Interviewer: The target is a bacterial STAS domain-containing protein, numbered from the first residue shown: MVSITCEEHDGVIVMSVDGEFFLDSIDYAEEMWKKQVAKRPKVIGINCKNIKFVDSSAIGILVKFLHSAMRAHIEMIIYDLSGTILNVFKTAKLGNFFNIMNGKQFEKIYLQQGRRGPHKK
The binder is a nanobody, numbered the same way, and its starting sequence is: QVQLVESGGGLVQAGGSLRLSCAASGLAVSGYVLGWFRQAPGKEREFVAAITRGGFTLYADSVKGRFTISRDNSKNTQYLQMNSLKPEDTAVYYCAAIRRPFGNIEEYYDYWGQGTQVTVSS

Predicted structure:
Amino acid sequence: MVSITCEEHDGVIVMSVDGEFFLDSIDYAEEMWKKQVAKRPKVIGINCKNIKFVDSSAIGILVKFLHSAMRAHIEMIIYDLSGTILNVFKTAKLGNFFNIMNGKQFEKIYLQQGRRGPHKK
Amino acid sequence: QVQLVESGGGLVQAGGSLRLSCAASGLAVSGYVLGWFRQAPGKEREFVAAITRGGFTLYADSVKGRFTISRDNSKNTQYLQMNSLKPEDTAVYYCAAIRRPFGNIEEYYDYWGQGTQVTVSS
Repeated sequence: MVSITCEEHDGVIVMSVDGEFFLDSIDYAEEMWKKQVAKRPKVIGINCKNIKFVDSSAIGILVKFLHSAMRAHIEMIIYDLSGTILNVFKTAKLGNFFNIMNGKQFEKIYLQQGRRGPHKK
Repeated sequence: QVQLVESGGGLVQAGGSLRLSCAASGLAVSGYVLGWFRQAPGKEREFVAAITRGGFTLYADSVKGRFTISRDNSKNTQYLQMNSLKPEDTAVYYCAAIRRPFGNIEEYYDYWGQGTQVTVSS
């Protein structure tokens, strides 16, 4: 089971996920995701620092979130995957679909800069 | 076949400005994270700036506030506006692109230009 906390930073939402991301967490994760999309952010970052394990259902819901973000014109970023989970993503070739980075880089790009961004369109 | 071609380099006095351009073919810049790097003689290549697909930017501390990265999707071109230039900005400048970052965008890119020289005299 996971706990999920959400923080808003001027058009950027961070969903911090803590625990074991299994089938029993999918409905809760989807409910939280829909609440964030409804706020119409420019970016949703999934903070994975404290995720201990994922299974195929967790990967499946992340793919569903990706399609949801694309339709809503939201940039979805996954960050701070543990070495073990990062290797699962590499082996499954999920880097072909997701934008993945470390948390220091996510903060530099999305959280510590002005929101007017040069040349957005 | 992807090609990135820099232009706009040259000689400029300290305190002056230059705008570098990087025209792309074989890729649509709108689908990429775009970056600039530079290499001074006898030094390692260093990160200068990047812009994400969504328009968020990242700058090296040494250029923050003086340089601006931008993209014009209709011209398939990225730019680096360099203001308040200093002699220590003298380097060959390279543009770069990566479709889906997997790791640190200050270090890894798939496609690179051949470089344009910028020389800042005192």
Structures and outcomes here are computed, not measured: a model's judgement of the predicted interface, rather than a laboratory assay, decides how each change is labelled. The first round makes two replacements in the binder, Phe56Leu + Phe102Tyr. How does the pair fare?

Designer: It is predicted to be very harmful, so the starting sequence remains the working design. Phe56, in CDR2, packs against the target's Val12, Val43 and Tyr110. Phe102, in CDR3, sits against the target's Leu86, Lys90, Gly95 and Ile100. With both changed, the model finds no placement it can trust. Leucine gives up an aromatic ring and tyrosine adds a polar hydroxyl, which may suit these largely greasy contacts less well, but the round cannot divide the blame.

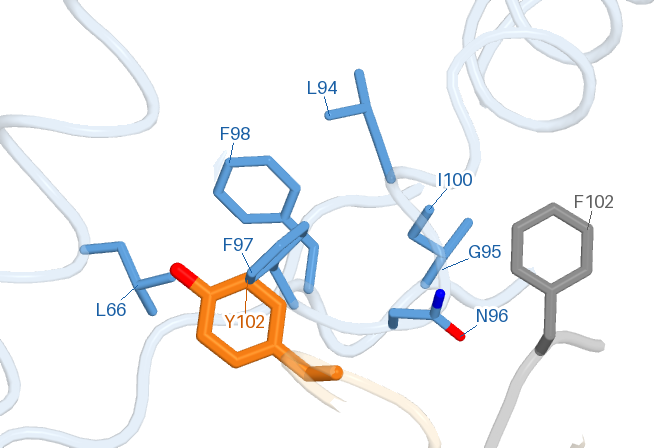
Phe102Tyr in the binder, with the old side chain gray, the new one orange, and target residues including Gly95, Phe97 and Ile100 blue. Throughout, dashed lines are the polar contacts of just the one model drawn; the text follows the consensus of the predictions, so the two can differ.

Interviewer: The next round pairs Phe102Tyr with Asn104Asp, both in CDR3. What changes?

Designer: Predicted binding is far weaker, and the working design stands. Before the change, the binder's Asn104 hydrogen-bonds to the target's Gln105, while Phe102 fills the same greasy site as before. Afterwards no dependable pose emerges, so the new contacts cannot be read. Aspartate brings a negative charge and tyrosine a hydroxyl; either might disturb the fit, and nothing here separates them.

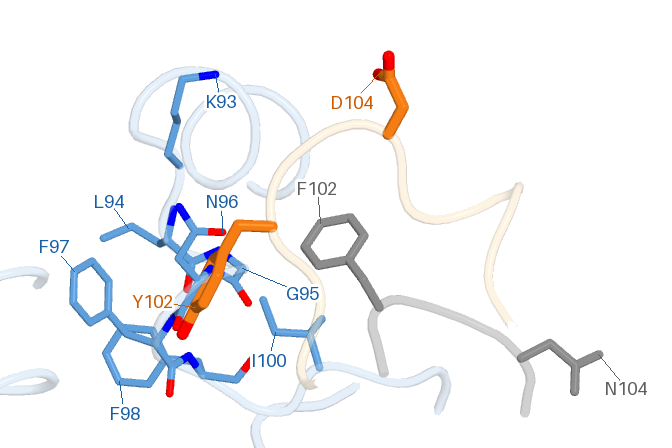
Phe102Tyr + Asn104Asp in the binder, laid onto the earlier pose near the target's Lys93, Gly95 and Ile100.

Interviewer: Now four replacements at once: Thr52Lys + Gly54Ser + Tyr59His in CDR2, and Arg100Gln in CDR3. What is the result?

Designer: The set is predicted to destabilize the complex badly, and it is not kept. Arg100 has the most to lose: its side chain hydrogen-bonds to the backbone of the target's Asn96 and also packs on Asn96 and Phe97. Thr52 only brushes Glu75, Ile109 and Tyr110, Gly54 grazes Glu75, and Tyr59 has no lasting contact. The model cannot place the new version reliably, and the earlier contacts do not show which of the four does the damage.

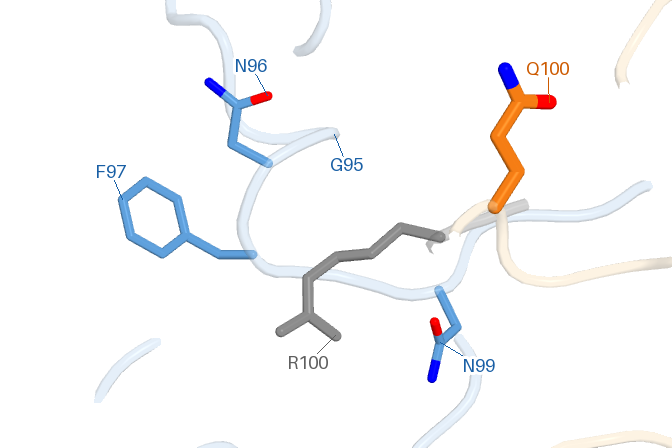
Arg100Gln in the binder, laid onto the earlier pose beside the target's Gly95, Asn96, Phe97 and Asn99.

Interviewer: The following round takes Thr52Val in CDR2 with Phe102Arg in CDR3. Does the working design change?

Designer: No; this pair is predicted to bind much more weakly. Thr52 makes only light contact with the target, whereas Phe102 packs on Leu86, Lys90, Gly95 and Ile100. The model loses confidence in any pose for the variant. One plausible reason is that arginine puts a positive charge close to the target's own positive Lys90, in place of a greasy ring. Valine's share remains unknown.

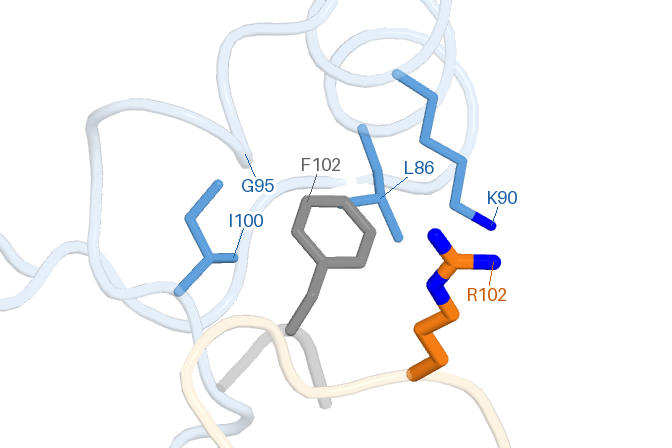
Phe102Arg in the binder, laid onto the earlier pose near the target's Leu86, Lys90, Gly95 and Ile100.

Interviewer: What about Leu58Ile + Pro101Leu, one in each of those loops?

Designer: Together they are predicted to be strongly harmful, and the working design is unchanged. Leu58, in CDR2, packs on the target's Lys108 and Ile109. Pro101, in CDR3, shares a backbone-to-backbone hydrogen bond with Ile100. No believable placement survives the two replacements. All the side chains involved are nonpolar, so a simple change of polarity does not account for the loss, and the contacts leave it unexplained.

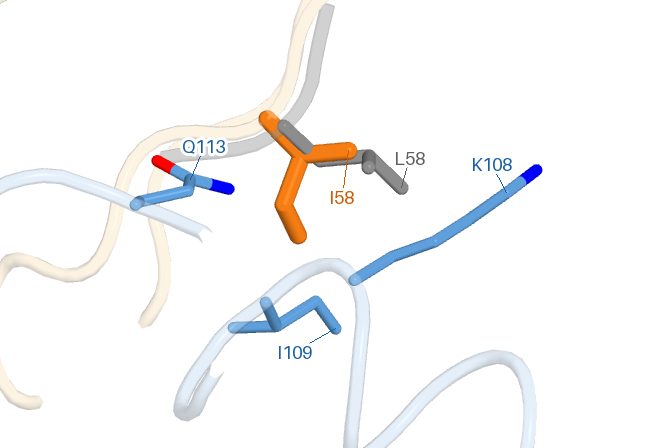
Leu58Ile in the binder, laid onto the earlier pose next to the target's Lys108, Ile109 and Gln113.

Interviewer: Next come neighbours in CDR3, Phe102Asp + Gly103Ser. How does that round turn out?

Designer: Much worse: the predicted complex is heavily destabilized, and the pair is dropped. Phe102 supplies the packing on Leu86, Lys90, Gly95 and Ile100, and Gly103 makes a backbone-to-backbone hydrogen bond with the target's Ile100. Neither can be traced in the variant, which has no trustworthy pose. Aspartate is small and charged, so it probably cannot replace the greasy packing of phenylalanine. Serine's effect is not isolated.

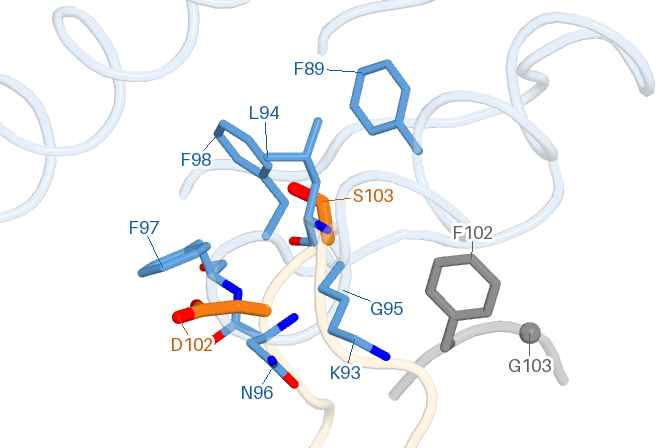
Phe102Asp + Gly103Ser in the binder, laid onto the earlier pose around the target's Phe89, Lys93, Gly95 and Phe97.

Interviewer: Staying in CDR3, the next round tries Arg100Phe + Pro101Val. What do the predictions say?

Designer: Predicted binding is far stronger, and the pair becomes the working design. Phe100 gives up arginine's hydrogen bond to the backbone of Asn96, but packs on the target's Asn96, Phe97 and Phe98. Val101 keeps the backbone pairing with Ile100 and adds a backbone hydrogen bond to Asn99. An aromatic side chain plausibly suits a site lined by two phenylalanines. Elsewhere, Thr52 and the backbone of Gly54 each gain a hydrogen bond to Glu75, while Glu106 loses its salt bridge with Lys108. The gain belongs to the pair, not to either replacement alone.

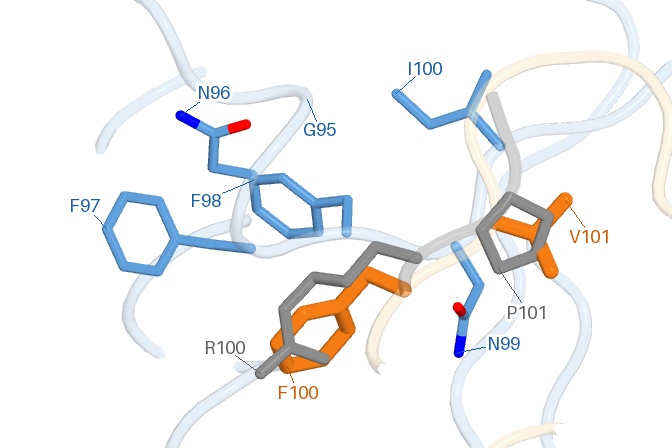
Arg100Phe + Pro101Val in the binder, with the target's Asn96, Phe97, Phe98, Asn99 and Ile100.

Interviewer: On that new basis, four more: Gly54Tyr in CDR2, with Arg99His + Gly103Tyr + Ile105Tyr in CDR3. Are they kept?

Designer: They are not; the combination is predicted to be very harmful. In the working design, Gly54 bonds to Glu75 through its backbone, and Gly103 pairs with Ile100 the same way. Ile105 has a backbone hydrogen bond to Gln105 and packs on Gln105 and Ile109, while Arg99 merely skims Asn99. The variant has no pose worth reading. Two glycines become bulky tyrosines, so crowding is a reasonable suspicion, though not a proven one.

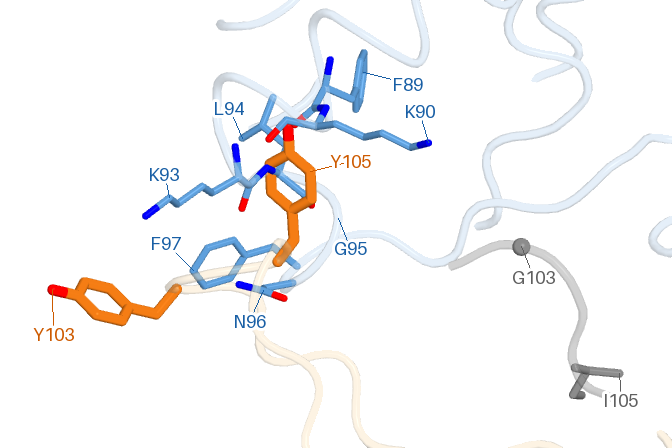
Gly103Tyr + Ile105Tyr in the binder, laid onto the earlier pose near the target's Phe89, Lys90, Gly95 and Phe97.

Interviewer: Then Arg99Lys + Glu106Tyr, again in CDR3. What is the effect?

Designer: This round is predicted to weaken binding greatly, so the working design carries on. Here the contacts can be read. Lys99 still touches the target's Asn99 only lightly, as Arg99 does. Glu106 goes from a hydrogen bond with Gln105 to simple packing against it as tyrosine. Losing that polar link may contribute, but so modest a shift hardly explains so large a drop.

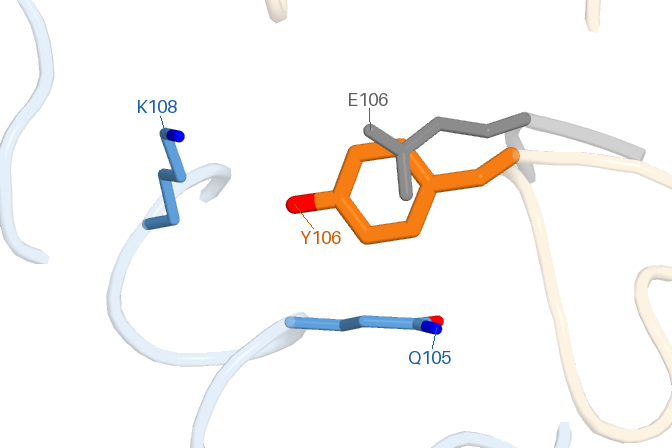
Glu106Tyr in the binder, beside the target's Gln105 and Lys108.

Interviewer: The next pair lies in CDR2: Thr52Arg + Thr57Leu. How does it compare?

Designer: It is much worse, with the complex predicted to be strongly destabilized, and neither replacement is carried forward. Thr52 holds a hydrogen bond to the target's Glu75, and Thr57 lightly touches Ile109. Arginine's charge is opposite to that of Glu75, yet the model finds no convincing pose. Arginine is far larger than threonine, so a lack of room is one possible reason; leucine may also matter.

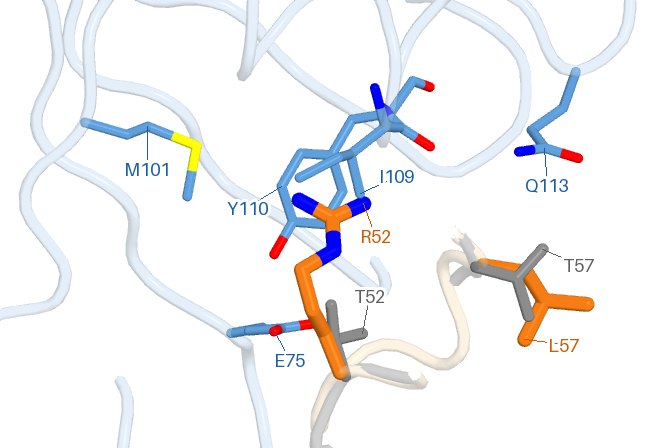
Thr52Arg + Thr57Leu in the binder, laid onto the earlier pose near the target's Glu75, Met101, Ile109 and Gln113.

Interviewer: Now Gly54Ala in CDR2 with Asn104Arg in CDR3. Is the working design replaced?

Designer: Yes. The pair is predicted to be helpful, a plain gain, and it is carried forward. Ala54 keeps the backbone hydrogen bond to Glu75 and also packs on that residue. Arg104 loses asparagine's hydrogen bond to Gln105 and makes only faint contact with the target's Asn102 and Gln105. Thr52 now packs on Tyr110 as well. Alanine's small methyl group probably adds contact without much bulk, but the round does not isolate its contribution.

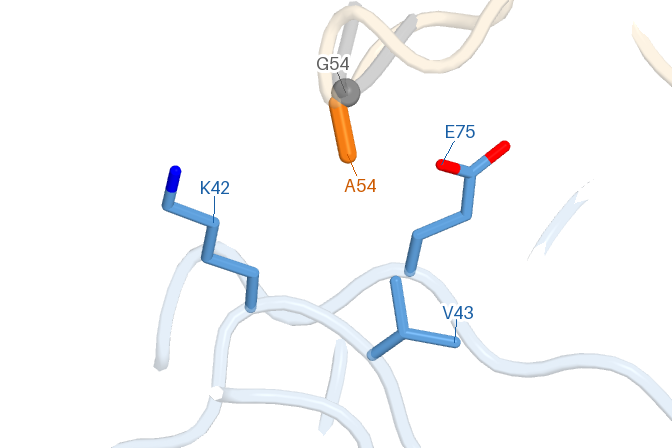
Gly54Ala in the binder, with the target's Lys42, Val43 and Glu75.

Interviewer: The next round puts the starting residues back at two CDR3 positions: Phe100Arg + Val101Pro. What happens?

Designer: Predicted binding is far weaker, so Phe100 and Val101 stay. Arg100 hydrogen-bonds to the backbone of the target's Phe97 and packs on Phe97 and Phe98, but no longer on Asn96. Pro101 packs on Asn99 and retains the backbone pairing with Ile100, while the backbone bond to Asn99 disappears. Thr52 also loses its bond to Glu75, although Thr57 gains a backbone bond to Gln113. The lost hydrogen bonds may outweigh the new ones. The reversal supports phenylalanine and valine as a pair, without ranking them.

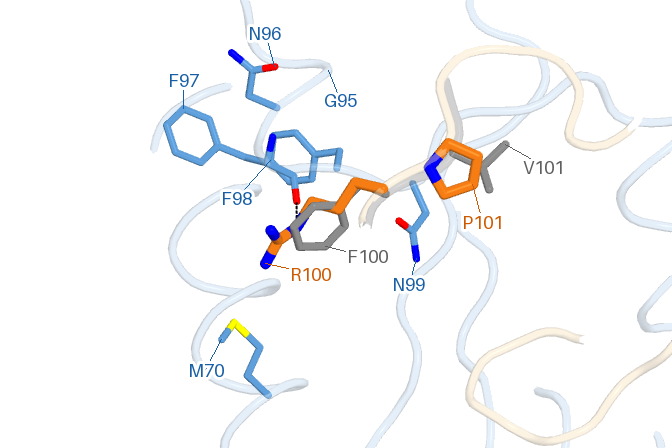
Phe100Arg + Val101Pro in the binder, near the target's Met70, Asn96, Phe97, Phe98 and Asn99.

Interviewer: Phe56Tyr in CDR2 comes next, along with Arg99Lys in CDR3. Does it help?

Designer: No, it is predicted to be severely harmful, and the working design keeps Phe56 and Arg99. Phe56 packs on Val12, Val43, Ile109, Tyr110 and Arg116 of the target. In the variant the whole pose shifts: Tyr56 only grazes Lys42 and Glu75, and Lys99 has no lasting contact. The lost packing fits the poor result, but whether either replacement causes the shift is unclear.

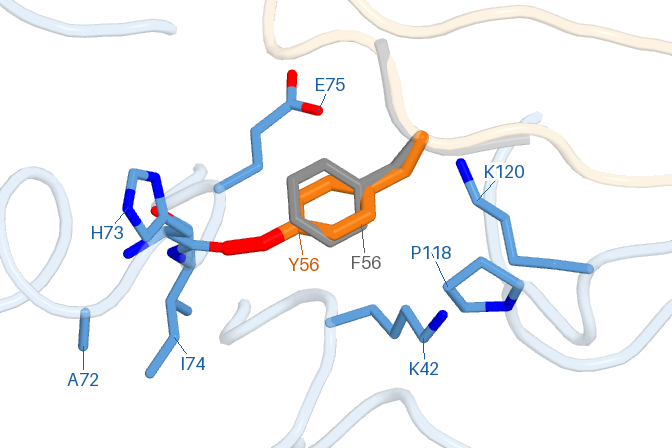
Phe56Tyr in the binder, with the old binder laid onto the new pose near the target's Lys42, Ala72, Glu75 and Lys120.

Interviewer: Phe56Tyr returns in the next round, with Ile98Val + Arg104Leu + Tyr108Arg in CDR3. And this time?

Designer: Predicted binding is plainly stronger, and all four replacements enter the working design. Tyr56 now keeps the packing on Val12, Val43, Ile109 and Tyr110, losing only Arg116. Leu104 packs on the target's Gln105, where Arg104 has only passing contact. Positions 98 and 108 have no steady target contact before or after. The firmer packing by leucine may help, but credit belongs to the group. Tyrosine at 56 is evidently compatible with a good pose, so the previous failure cannot be pinned on it alone.

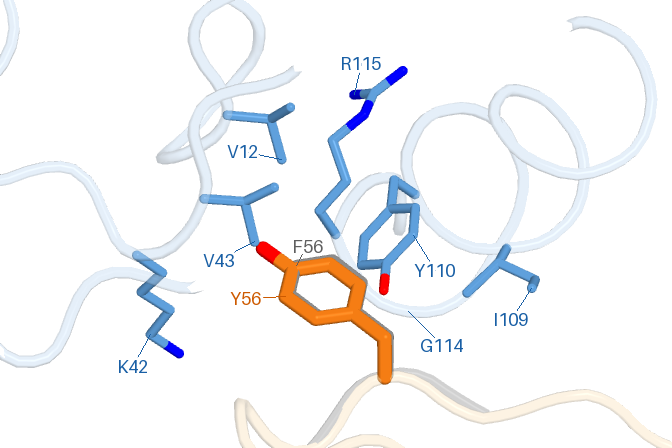
Phe56Tyr in the binder, with the target's Val12, Val43, Ile109 and Tyr110.

Interviewer: From there, Tyr56Leu in CDR2 is joined by Phe102Ile in CDR3. What is predicted?

Designer: A much less stable complex, so both aromatic residues remain. Tyr56 packs on Val12, Val43, Ile109 and Tyr110, and Phe102 on Leu86, Lys90, Gly95 and Ile100. The model has no reliable pose once they change. Both replacements are greasy but lack a ring, which suggests that aromatic packing matters at one or both positions.

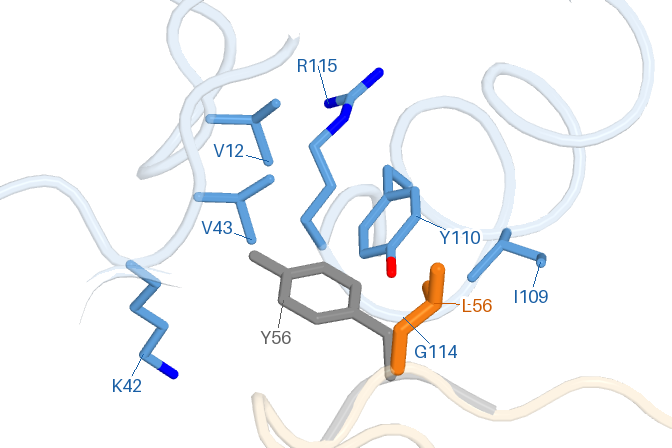
Tyr56Leu in the binder, laid onto the earlier pose near the target's Val12, Val43, Ile109 and Tyr110.

Interviewer: And Tyr56Ile in CDR2 with Leu104Ile in CDR3?

Designer: That pair is also predicted to be very harmful, and the working design is left as it was. Tyr56 would again lose its ring beside Val12, Val43, Ile109 and Tyr110, while Leu104 gives way to a differently branched side chain at Gln105. No pose is secure enough to show what replaces those contacts. The missing ring is a plausible cause, but isoleucine at 104 could share the blame.

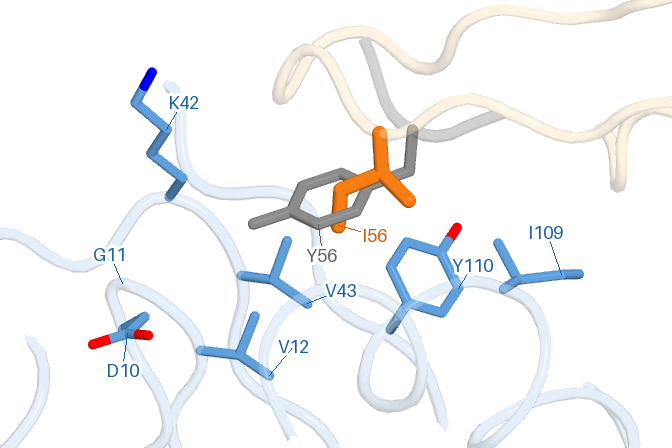
Tyr56Ile in the binder, with the target's Asp10, Val12, Val43, Ile109 and Tyr110.

Interviewer: Which design is the overall best, then?

Designer: The one formed when Phe56Tyr + Ile98Val + Arg104Leu + Tyr108Arg joined the earlier gains. It is predicted to bind far more tightly than the start, with a confidently modelled interface, though real binding remains unknown. Its sequence is: QVQLVESGGGLVQAGGSLRLSCAASGLAVSGYVLGWFRQAPGKEREFVAAITRAGYTLYADSVKGRFTISRDNSKNTQYLQMNSLKPEDTAVYYCAAVRFVFGLIEERYDYWGQGTQVTVSS

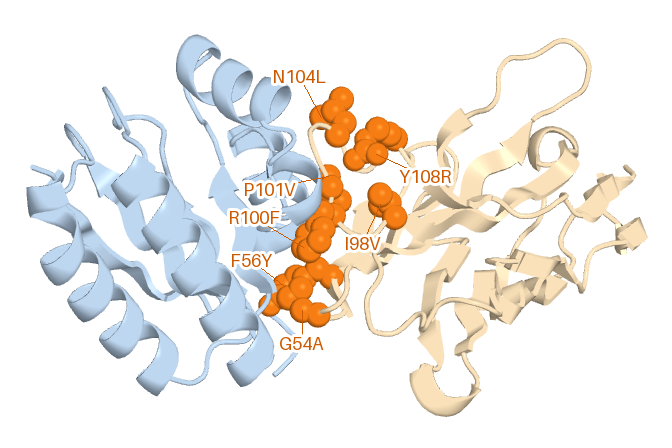
The whole final complex, with the target pale blue, the binder pale orange, and side chains that differ from the start shown as orange spheres.

Interviewer: What does this target want from a binder?

Designer: The predictions favor aromatic side chains at three binder positions. Tyr56 covers the target's Val12, Val43, Ile109 and Tyr110; Phe100 meets Asn96, Phe97 and Phe98; Phe102 fills the site formed by Leu86, Lys90, Gly95 and Ile100. At 102, tyrosine, arginine, aspartate and isoleucine all appear in failed rounds, though always with partners. At 56, phenylalanine and tyrosine both occur in good designs, while leucine and isoleucine appear only in poor ones.

Around these anchors, the predictions favor Val101 alongside Phe100, with backbone bonds to Asn99 and Ile100, and a small residue at 54, where alanine sits well against Glu75. Threonine at 52 bonds to that same glutamate; lysine, valine and arginine there all belong to failed combinations. Leu104 and Ile105 pack on Gln105, Glu106 hydrogen-bonds to it, and Leu58 covers Lys108 and Ile109.

What the predictions advise against is charge at 102, loss of the ring at 56, and, more tentatively, bulk at Gly103 or Gly54. Most of these lessons come from replacements made together, so each is best retested alone.